The target is an Inhibitor of growth protein N-terminal histone-binding domain-containing protein from Neoptera.

Target sequence: MTSPLYLEQYLDSLEHLPTELQRNFTLMRELDSRAQVLMKTIDAQADEYLRNQKNFTPEQTKEQLEKIQNLFNKAKEYGDDKVQLAIQTYELVDKHIRRLDSDLARFESEIQDKAASSRNQEETQVGKS

Starting nanobody, numbered sequentially along the chain: QVQLQESGGGLVQAGGSLRLSCAASGSISDFALMGWYRQAPGKQRELVAHSASSGSTDYADSVKGRFTISRDNAKNTVYLQMNSLKPEDTAVYYCNAGSLLRGAKRVDYWGQGTQVTVSS

Predicted starting complex, target first:
């Protein structure tokens, strides 16, 4: 049984998909882990600030709040990167799904053309009788 | 630039052990993912194991229980301990290291490969 070359090429391209998905999910977990570490650090520094804020000078208050804000900004960057990686992962899967749809439509069309060709040959043979 | 240097490959009898190591050097020191792939003659390159900098690991089903990946983040070095080696483990083993650029763009680096041959 011989399949069309383009379906075989699709199956070959599909062999790498599980590996690429696994790598992307691992990278998303890594980004999440990095954000979680920063959030724990932020919680600790916010608690320290709240416990000691009456003892801080205006300059110390500014420094502490800037420090906390910078950690929030970094955590947000990891979160934004995770969203981008998720979008890229969805697009990777969608690309394979769209190619499958296209290849199946092509395959169905080729089968339909073959069936129509066989029917026309039968009709021609019968009509000449 | 980044260079990956592999070592530890060679010839070993079935049932034996080898330990591969791969050290990354260059301008990048924070790799989110380091690991090993292998390619046997006439086959596609396949994942063997990888380790995230957080300590998460993944293994191919064919090597689970026999191979152990570990990494030293301070040295940017990844190790693959290969036990109970079988002739079907014969392949060129490639080190892989991946970092993330801002915007979650993956940048992958590859070693030159080291031959592992398991005789029956």
């Amino acid at each position: 049984m011989t399949s069309p070359l383009y379906l075989e090429q699709y199956l070959d391209s599909l062999e790498h998909l599980p590996t690429e998905l696994q790598r992307n999910f691992t990278l998303m977990r890594e980004l999440d882990s990095r954000a979680q570490v920063l959030m724990k650090t932020i919680d600790a520094q916010a608690d320290e600030y709240l416990r000691n804020q009456k003892n801080f000078t205006p300059e110390q208050t500014k420094e502490q709040l800037e420090k906390i804000q910078n950690l929030f900004n970094k955590a947000k960057e990891y979160g934004d990167d995770k969203v981008q990686l998720a979008i890229q992962t969805y697009e990777l899967v969608d690309k394979h799904i769209r190619r499958l749809d296209s290849d199946l439509a092509r395959f169905e069309s080729e089968i339909q053309d073959k069936a129509a060709s066989s029917r026309n040959q039968e009709e021609t043979q019968v009509g000449k009788s | 630039q980044v260079q990956l240097q592999e070592s530890g490959g060679g010839l070993v009898q079935a049932g034996g052990s080898l330990r591969l190591s791969c050290a990354a050097s260059g301008s990048i020191s924070d790799f989110a993912l380091m690991g090993w792939y292998r390619q046997a003659p006439g086959k596609q390159r396949e994942l063997v194991a990888h380790s995230a900098s957080s300590g998460s690991t993944d293994y191919a089903d064919s090597v689970k229980g026999r191979f152990t990946i570990s990494r030293d983040n301070a040295k940017n070095t990844v190790y693959l301990q290969m036990n109970s080696l079988k002739p079907e483990d014969t392949a060129v083993y490639y080190c892989n290291a991946g970092s993330l650029l801002r915007g979650a763009k993956r940048v992958d680096y590859w070693g030159q490969g080291t031959q592992v041959t398991v005789s029956s």

Every structure and binding outcome described here comes from computation rather than laboratory measurement.

## Mutant 1: position 52

What does Ala52→Lys, in the binder's CDR2 loop, do to the starting design, our first reference?

Prediction: The mutant ranks lower. Ala52 only grazes target Thr26 and Glu30. A lysine could in principle pair with that glutamate, but no reliable bound structure emerges, so there may be too little room for a long side chain.

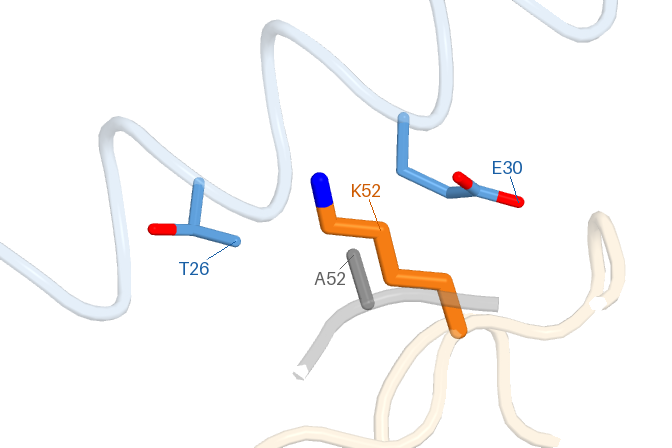
Ala52→Lys beside target Thr26 and Glu30, with the old side chain gray, the new one orange and target residues blue. Throughout, dashed lines are the polar contacts of just the one model drawn; the discussion ignores those that don't recur across predictions.

## Mutant 2: positions 30 and 56

How does the binder fare with Asp30→Leu/Ser56→Thr, in CDR1 and CDR2?

Prediction: Predicted affinity falls. Asp30 forms a salt bridge with target Arg34, which leucine cannot do, while Ser56 hardly reaches target Arg29. The missing charge is the likelier cause, though neither replacement is tested alone and the mutant's placement is uncertain.

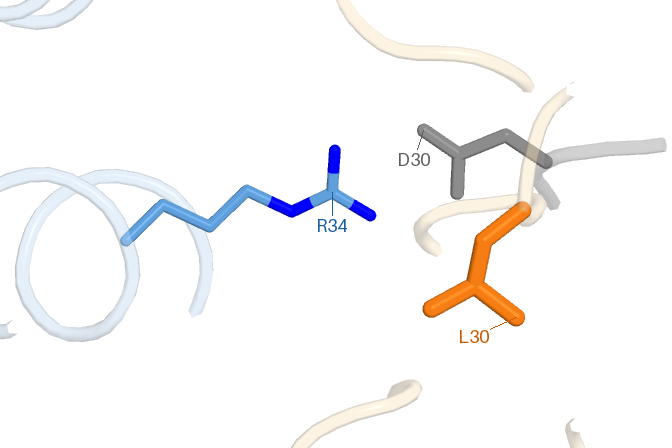
Asp30→Leu next to target Arg34.

## Mutant 3: positions 102 and 108

What follows when Arg102→Phe/Asp108→Val makes two charged CDR3 residues hydrophobic?

Prediction: A predicted loss. Arg102 rests against target Glu77 and Asp81, forming a salt bridge with the latter, and binder Asp108 pairs with target Arg23. Neither new side chain can complement those charges, which may be why the mutant finds no convincing position on the target.

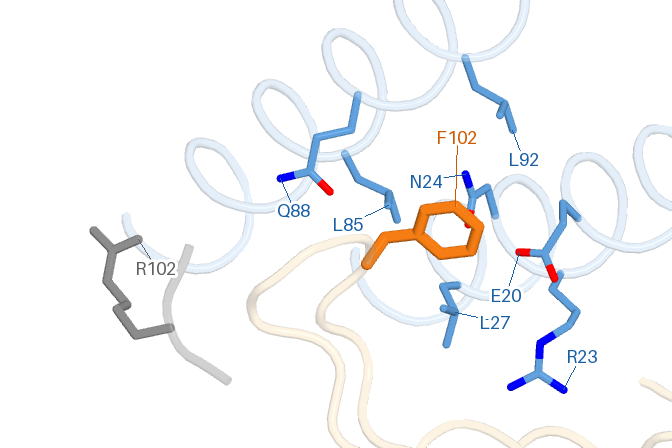
Arg102→Phe, overlaid on the reference pose, with target residues including Arg23, Leu27 and Leu85.

## Mutant 4: positions 54 and 96

Does Ser54→Ile/Asn96→Arg, in CDR2 and CDR3, help or hinder?

Prediction: The pair is predicted to impair binding. Ser54 makes backbone and side-chain hydrogen bonds to target Glu30, and binder Asn96 bonds to target Arg23. The mutant's contacts are unresolved, but isoleucine lacks a hydroxyl and arginine would bring like charges together. Either could contribute.

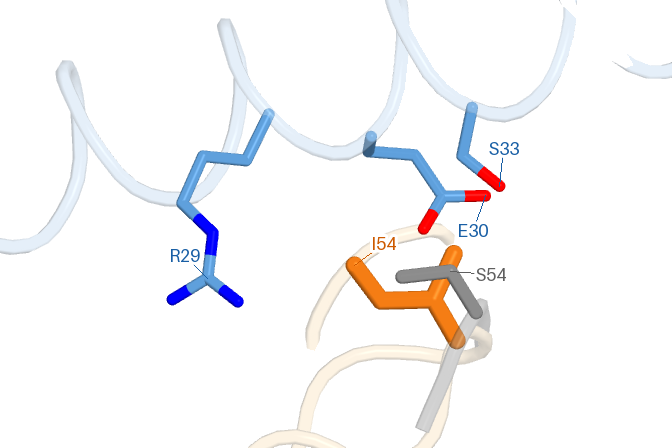
Ser54→Ile near target Arg29, Glu30 and Ser33.

## Mutant 5: positions 54 and 108

Where does Ser54→Pro/Asp108→Asn rank against the reference?

Prediction: It ranks lower. Proline has neither a hydroxyl nor a backbone NH to offer target Glu30, and asparagine lacks the charge that pairs with target Arg23. Without a dependable model of the complex, both remain possible explanations.

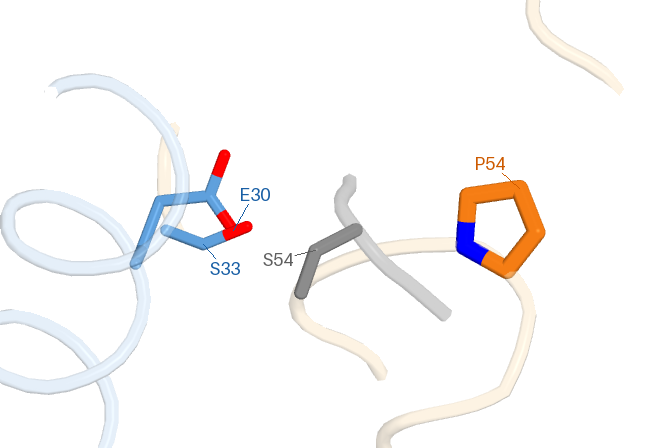
Ser54→Pro, superimposed on the reference pose, with target Glu30 and Ser33.

## Mutant 6: positions 30 and 52

What comes of enlarging two side chains with Asp30→Glu/Ala52→Trp?

Prediction: The result is a predicted loss. Glutamate keeps the charge that binder Asp30 presents to target Arg34, whereas tryptophan adds considerable bulk beside target Thr26 and Glu30. Crowding would also fit the lysine result at position 52, but this mutant's binding geometry is too uncertain to confirm it.

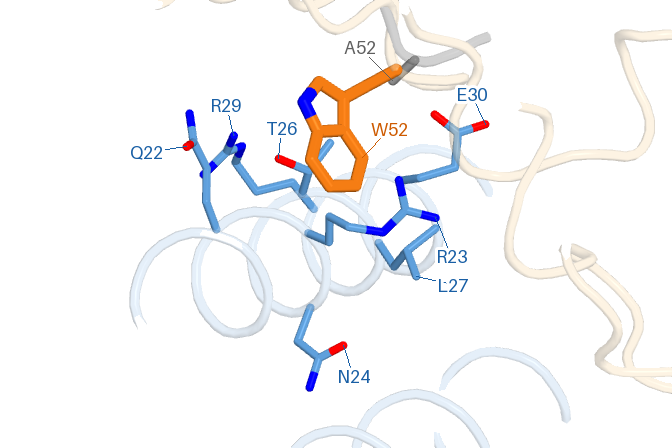
Ala52→Trp, laid over the reference pose, among target residues including Thr26, Leu27 and Glu30.

## Mutant 7: positions 54 and 102

How does the interface respond to Ser54→Asn/Arg102→Phe?

Prediction: Its predicted affinity falls. Asparagine can donate hydrogen bonds, but may not meet target Glu30 as the shorter serine does. Phenylalanine cannot keep the salt bridge to target Asp81. No clear bound arrangement appears, and the two effects cannot be separated.

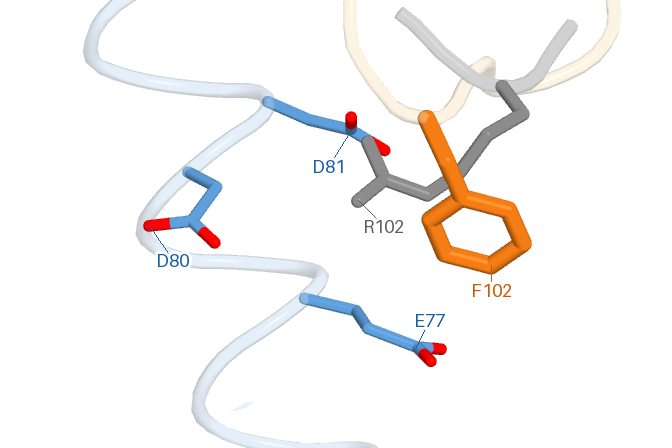
Arg102→Phe with target Glu77, Asp80 and Asp81.

## Mutant 8: position 54

What does Ser54→Trp do as a single replacement?

Prediction: It is predicted to impair binding. Changing this serine alone is enough to leave the complex poorly defined. Together with the isoleucine, proline and asparagine mutants, this suggests that target Glu30 suits a small hydrogen-bond donor here.

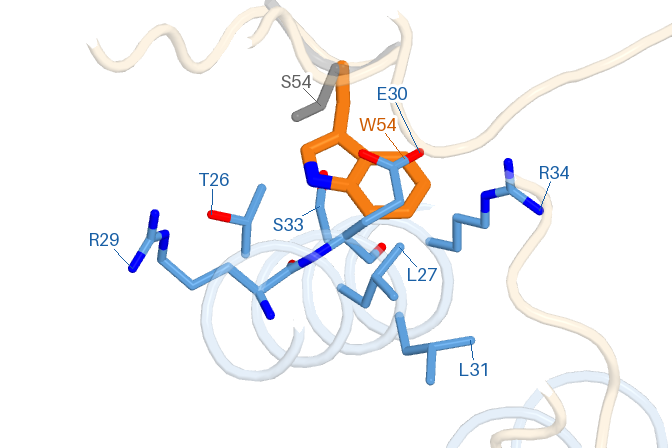
Ser54→Trp, overlaid on the reference pose, with target residues including Glu30, Ser33 and Arg34.

## Mutant 9: position 102

What happens when Arg102→Val shortens this CDR3 side chain and removes its charge?

Prediction: The ranking is about unchanged, and the starting design remains the reference. Valine makes no lasting contact with the target. Binder Gly103 also loses its backbone hydrogen bond to target Asp81, and binder Ala104 stops resting on target Asp81 and Leu85. The contacts do not explain why these losses cost so little.

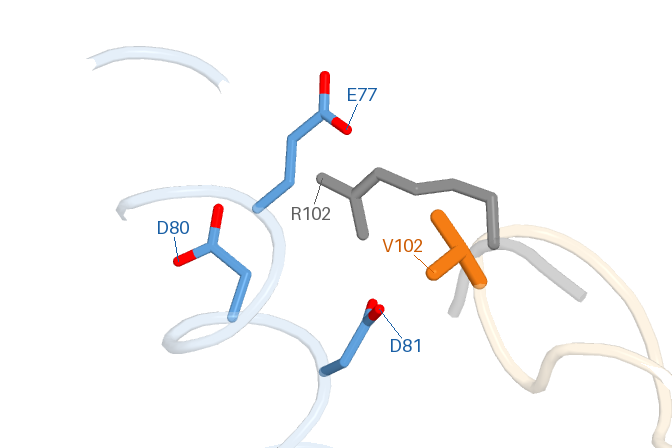
Arg102→Val beside target Glu77, Asp80 and Asp81.

## Mutant 10: position 32

How does an aromatic ring fare in CDR1, with Ala32→Tyr?

Prediction: A predicted gain, making this mutant the reference. Alanine only brushes target Leu27, Glu30 and Arg34. Tyrosine lies against all three and target Leu31, and hydrogen-bonds to Arg34. Its ring probably covers helix surface that alanine leaves open, while its polar character suits the charged neighbours. Elsewhere, binder Leu47 gains contact with target Thr19, and binder Leu33 loses contact with target Thr26.

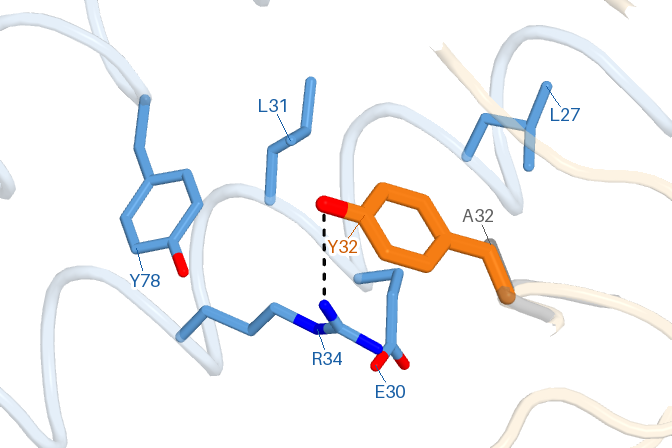
Ala32→Tyr with target Leu27, Glu30, Leu31, Arg34 and Tyr78.

## Mutant 11: positions 53 and 54

With Tyr32 in place, what is the effect of Ser53→His/Ser54→Trp in CDR2?

Prediction: This mutant ranks lower. Both serines hydrogen-bond to target Glu30, and Ser53 also reaches target Arg34. The larger pair yields no trustworthy complex. Tryptophan is the natural suspect, since it gives a predicted loss by itself in the starting design.

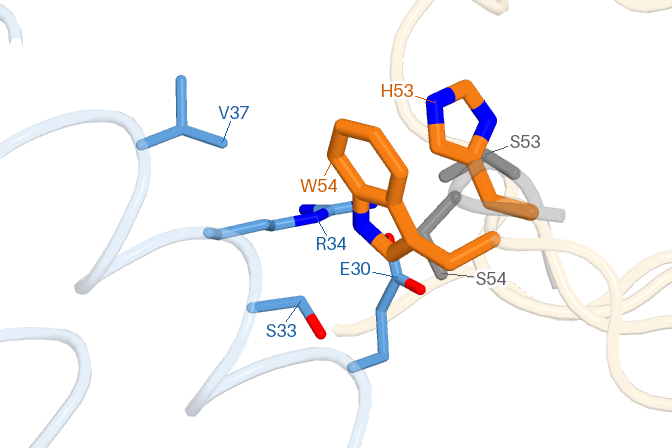
Ser53→His/Ser54→Trp near target Glu30, Ser33, Arg34 and Val37.

## Mutant 12: positions 53 and 58

What if the histidine has a different CDR2 partner, as in Ser53→His/Asp58→Glu?

Prediction: Predicted affinity rises, and both replacements join Tyr32 in the reference. His53 only skims target Glu30 and Arg34, giving up serine's hydrogen bonds. Glu58 stays against target Gln22 but lacks aspartate's hydrogen bond to target Thr26 and salt bridge to target Arg29. Binder Tyr32 also loses its bond to Arg34. These changes do not account for the gain, and neither replacement can be credited alone.

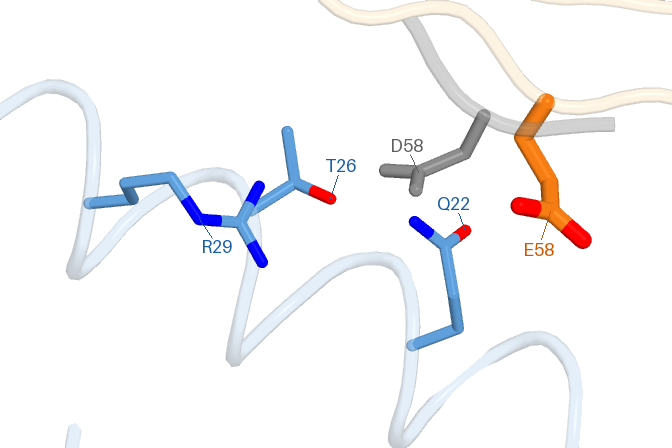
Asp58→Glu beside target Gln22, Thr26 and Arg29.

## Mutant 13: position 102

How does this reference take a polar but neutral replacement, Arg102→Gln?

Prediction: It suffers a large predicted loss. Arg102 now forms salt bridges with both target Glu77 and Asp81, and glutamine holds on to neither. Binder Gly103 loses its bond to Asp81, and binder Ala104 leaves target Leu85.

Valine sheds similar contacts with little effect in mutant 9, so the charge is not always essential. Arginine may matter more in this reference, where it pairs with two acids.

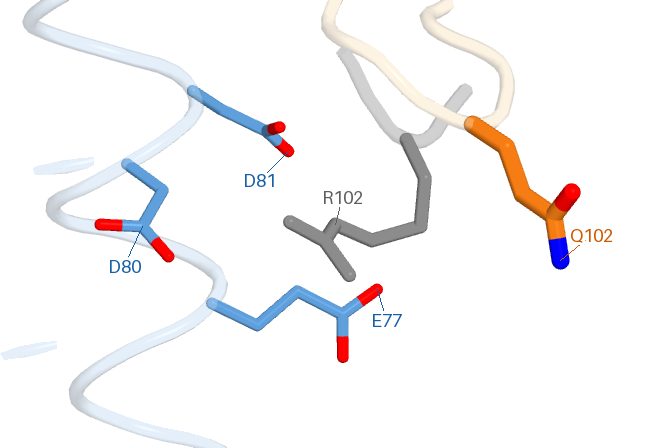
Arg102→Gln with target Glu77, Asp80 and Asp81.

## Mutant 14: positions 33 and 98

What does Leu33→Ile/Gly98→Leu bring to CDR1 and CDR3?

Prediction: The pair is predicted to improve binding, and both replacements enter the reference. Gly98 scarcely meets target Arg23, whereas leucine presses against target Arg23 and Leu27. Binder position 33 keeps its contact with Leu27 and trades Arg23 for target Thr26. The two side chains plausibly cover this stretch of helix more fully, though their separate shares are unknown.

Binder Tyr32 and His50 regain hydrogen bonds to target Arg34 and Thr26, respectively. Binder Arg106 loses a salt bridge to target Glu20 and its packing against Arg23.

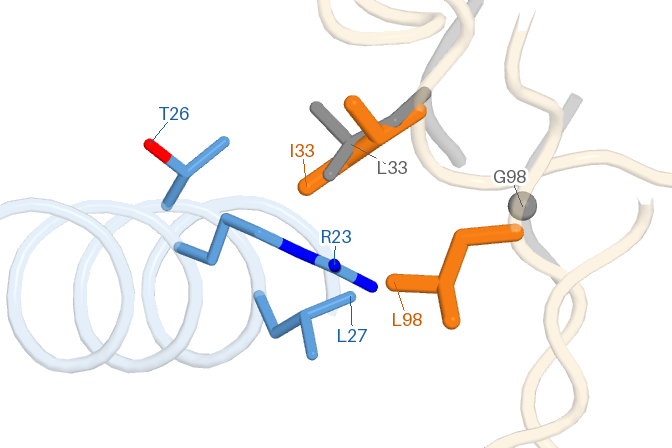
Leu33→Ile/Gly98→Leu with target Arg23, Thr26 and Leu27.

## Mutant 15: positions 98 and 100

What results from redistributing CDR3's bulk with Leu98→Trp/Leu100→Val?

Prediction: The mutant ranks far lower. Trp98 keeps contact with target Arg23 but not Leu27, and binder position 100 shifts from target Leu31 to Leu27. Binder Ala104 and Arg106 gain contacts, but Tyr32 loses its bond to target Arg34, and binder Leu47 and His50 come away from target Thr19 and Arg23. Such scattered changes suggest that the binder sits differently on the helices.

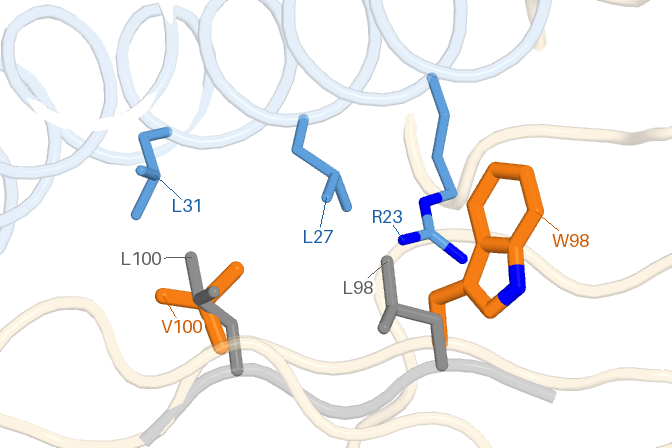
Leu98→Trp/Leu100→Val near target Arg23, Leu27 and Leu31.

## Mutant 16: positions 56 and 108

How does Ser56→Ile/Asp108→Gln compare with the reference?

Prediction: It ranks about level and is not carried forward. Ser56 lightly touches target Thr26, while isoleucine leans on target Arg29. Gln108 turns the salt bridge with target Arg23 into a hydrogen bond, and binder Arg106 loses contact with target Leu27. The changes may offset one another, or each may matter little.

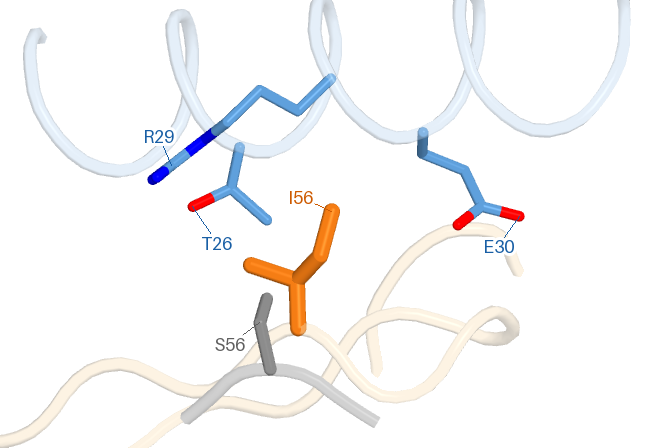
Ser56→Ile beside target Thr26, Arg29 and Glu30.

## Mutant 17: positions 33 and 103

What should we expect from Ile33→Asn/Gly103→Leu, in CDR1 and CDR3?

Prediction: Predicted affinity falls sharply. Ile33 lies against target Thr26 and Leu27, where a polar amide may fit poorly. Gly103 bonds to target Asp81 through its backbone, and leucine could crowd or reshape that loop. The mutant cannot be placed reliably, so either or both may be responsible.

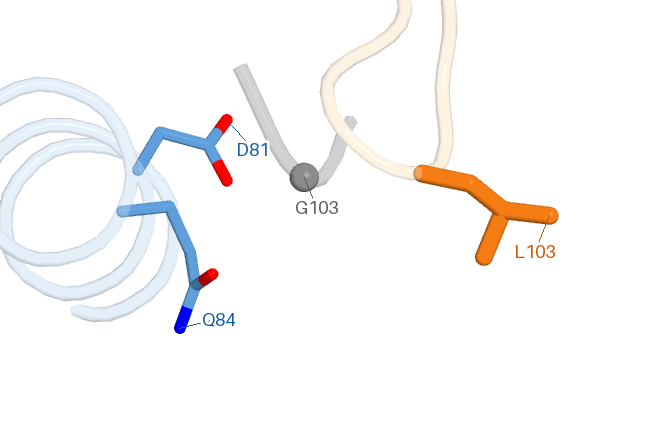
Gly103→Leu, superimposed on the reference pose, with target Asp81 and Gln84.

## Mutant 18: position 28

What does trimming a CDR1 side chain with Ile28→Val do?

Prediction: Predicted affinity stays about the same, and the reference keeps isoleucine. Neither residue makes a persistent contact with the target, which probably explains the indifference.

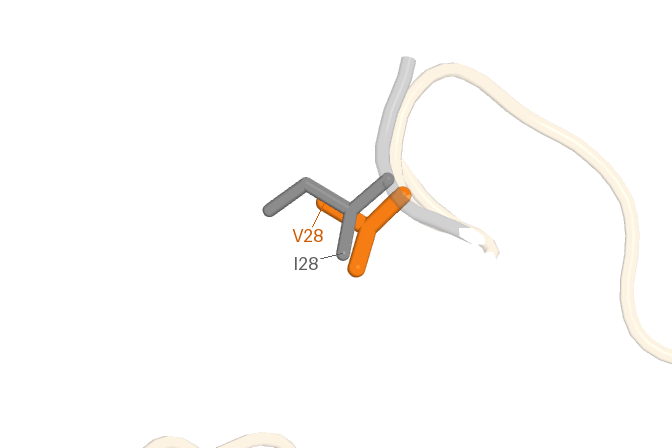
Ile28→Val, with no target residue close enough to be drawn.

## The resulting design

The best design overall is mutant 14, which carries Ala32→Tyr/Leu33→Ile/Ser53→His/Asp58→Glu/Gly98→Leu. It ranks far higher than the starting nanobody, and its interface is modelled with confidence.

Final sequence: QVQLQESGGGLVQAGGSLRLSCAASGSISDFYIMGWYRQAPGKQRELVAHSAHSGSTEYADSVKGRFTISRDNAKNTVYLQMNSLKPEDTAVYYCNALSLLRGAKRVDYWGQGTQVTVSS

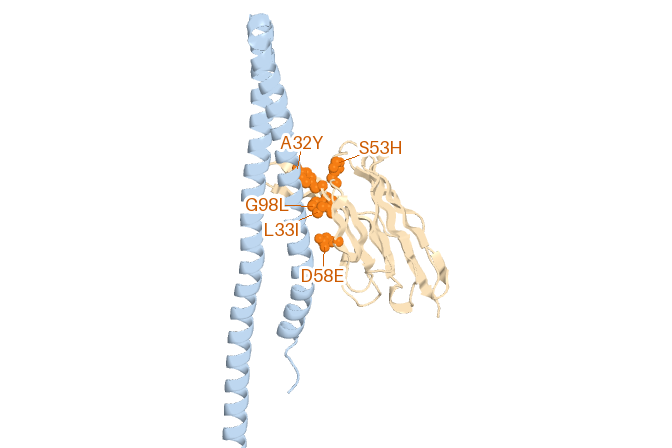
The whole final complex, with the target pale blue, the binder pale orange and side chains that differ from the start as orange spheres.

## What this target wants from a binder

The predictions favor a fitted hydrophobic centre around target Leu27 and Leu31. The binder supplies it with tyrosine at 32, the only replacement to give a predicted gain alone, and aliphatic side chains at Ile33, Leu98 and Leu100.

Around that centre, they favor complementary polar groups. Binder Ser54 hydrogen-bonds to target Glu30. In the final model, binder Asp30, Glu58 and Asp108 pair with target Arg34, Arg29 and Arg23, respectively, although glutamine at 108 is tolerated alongside Ile56. Binder Arg102 meets target Glu77 and Asp81, supported by the backbone of binder Gly103.

The clearest things to avoid are tryptophan at binder position 54 and glutamine at 102 once arginine engages both acids. Bulk at 52 also looks unfavorable. Paired replacements add more tentative warnings against removing the charge at 30, placing arginine at 96, making 33 polar, enlarging 103, or resizing the leucines at 98 and 100.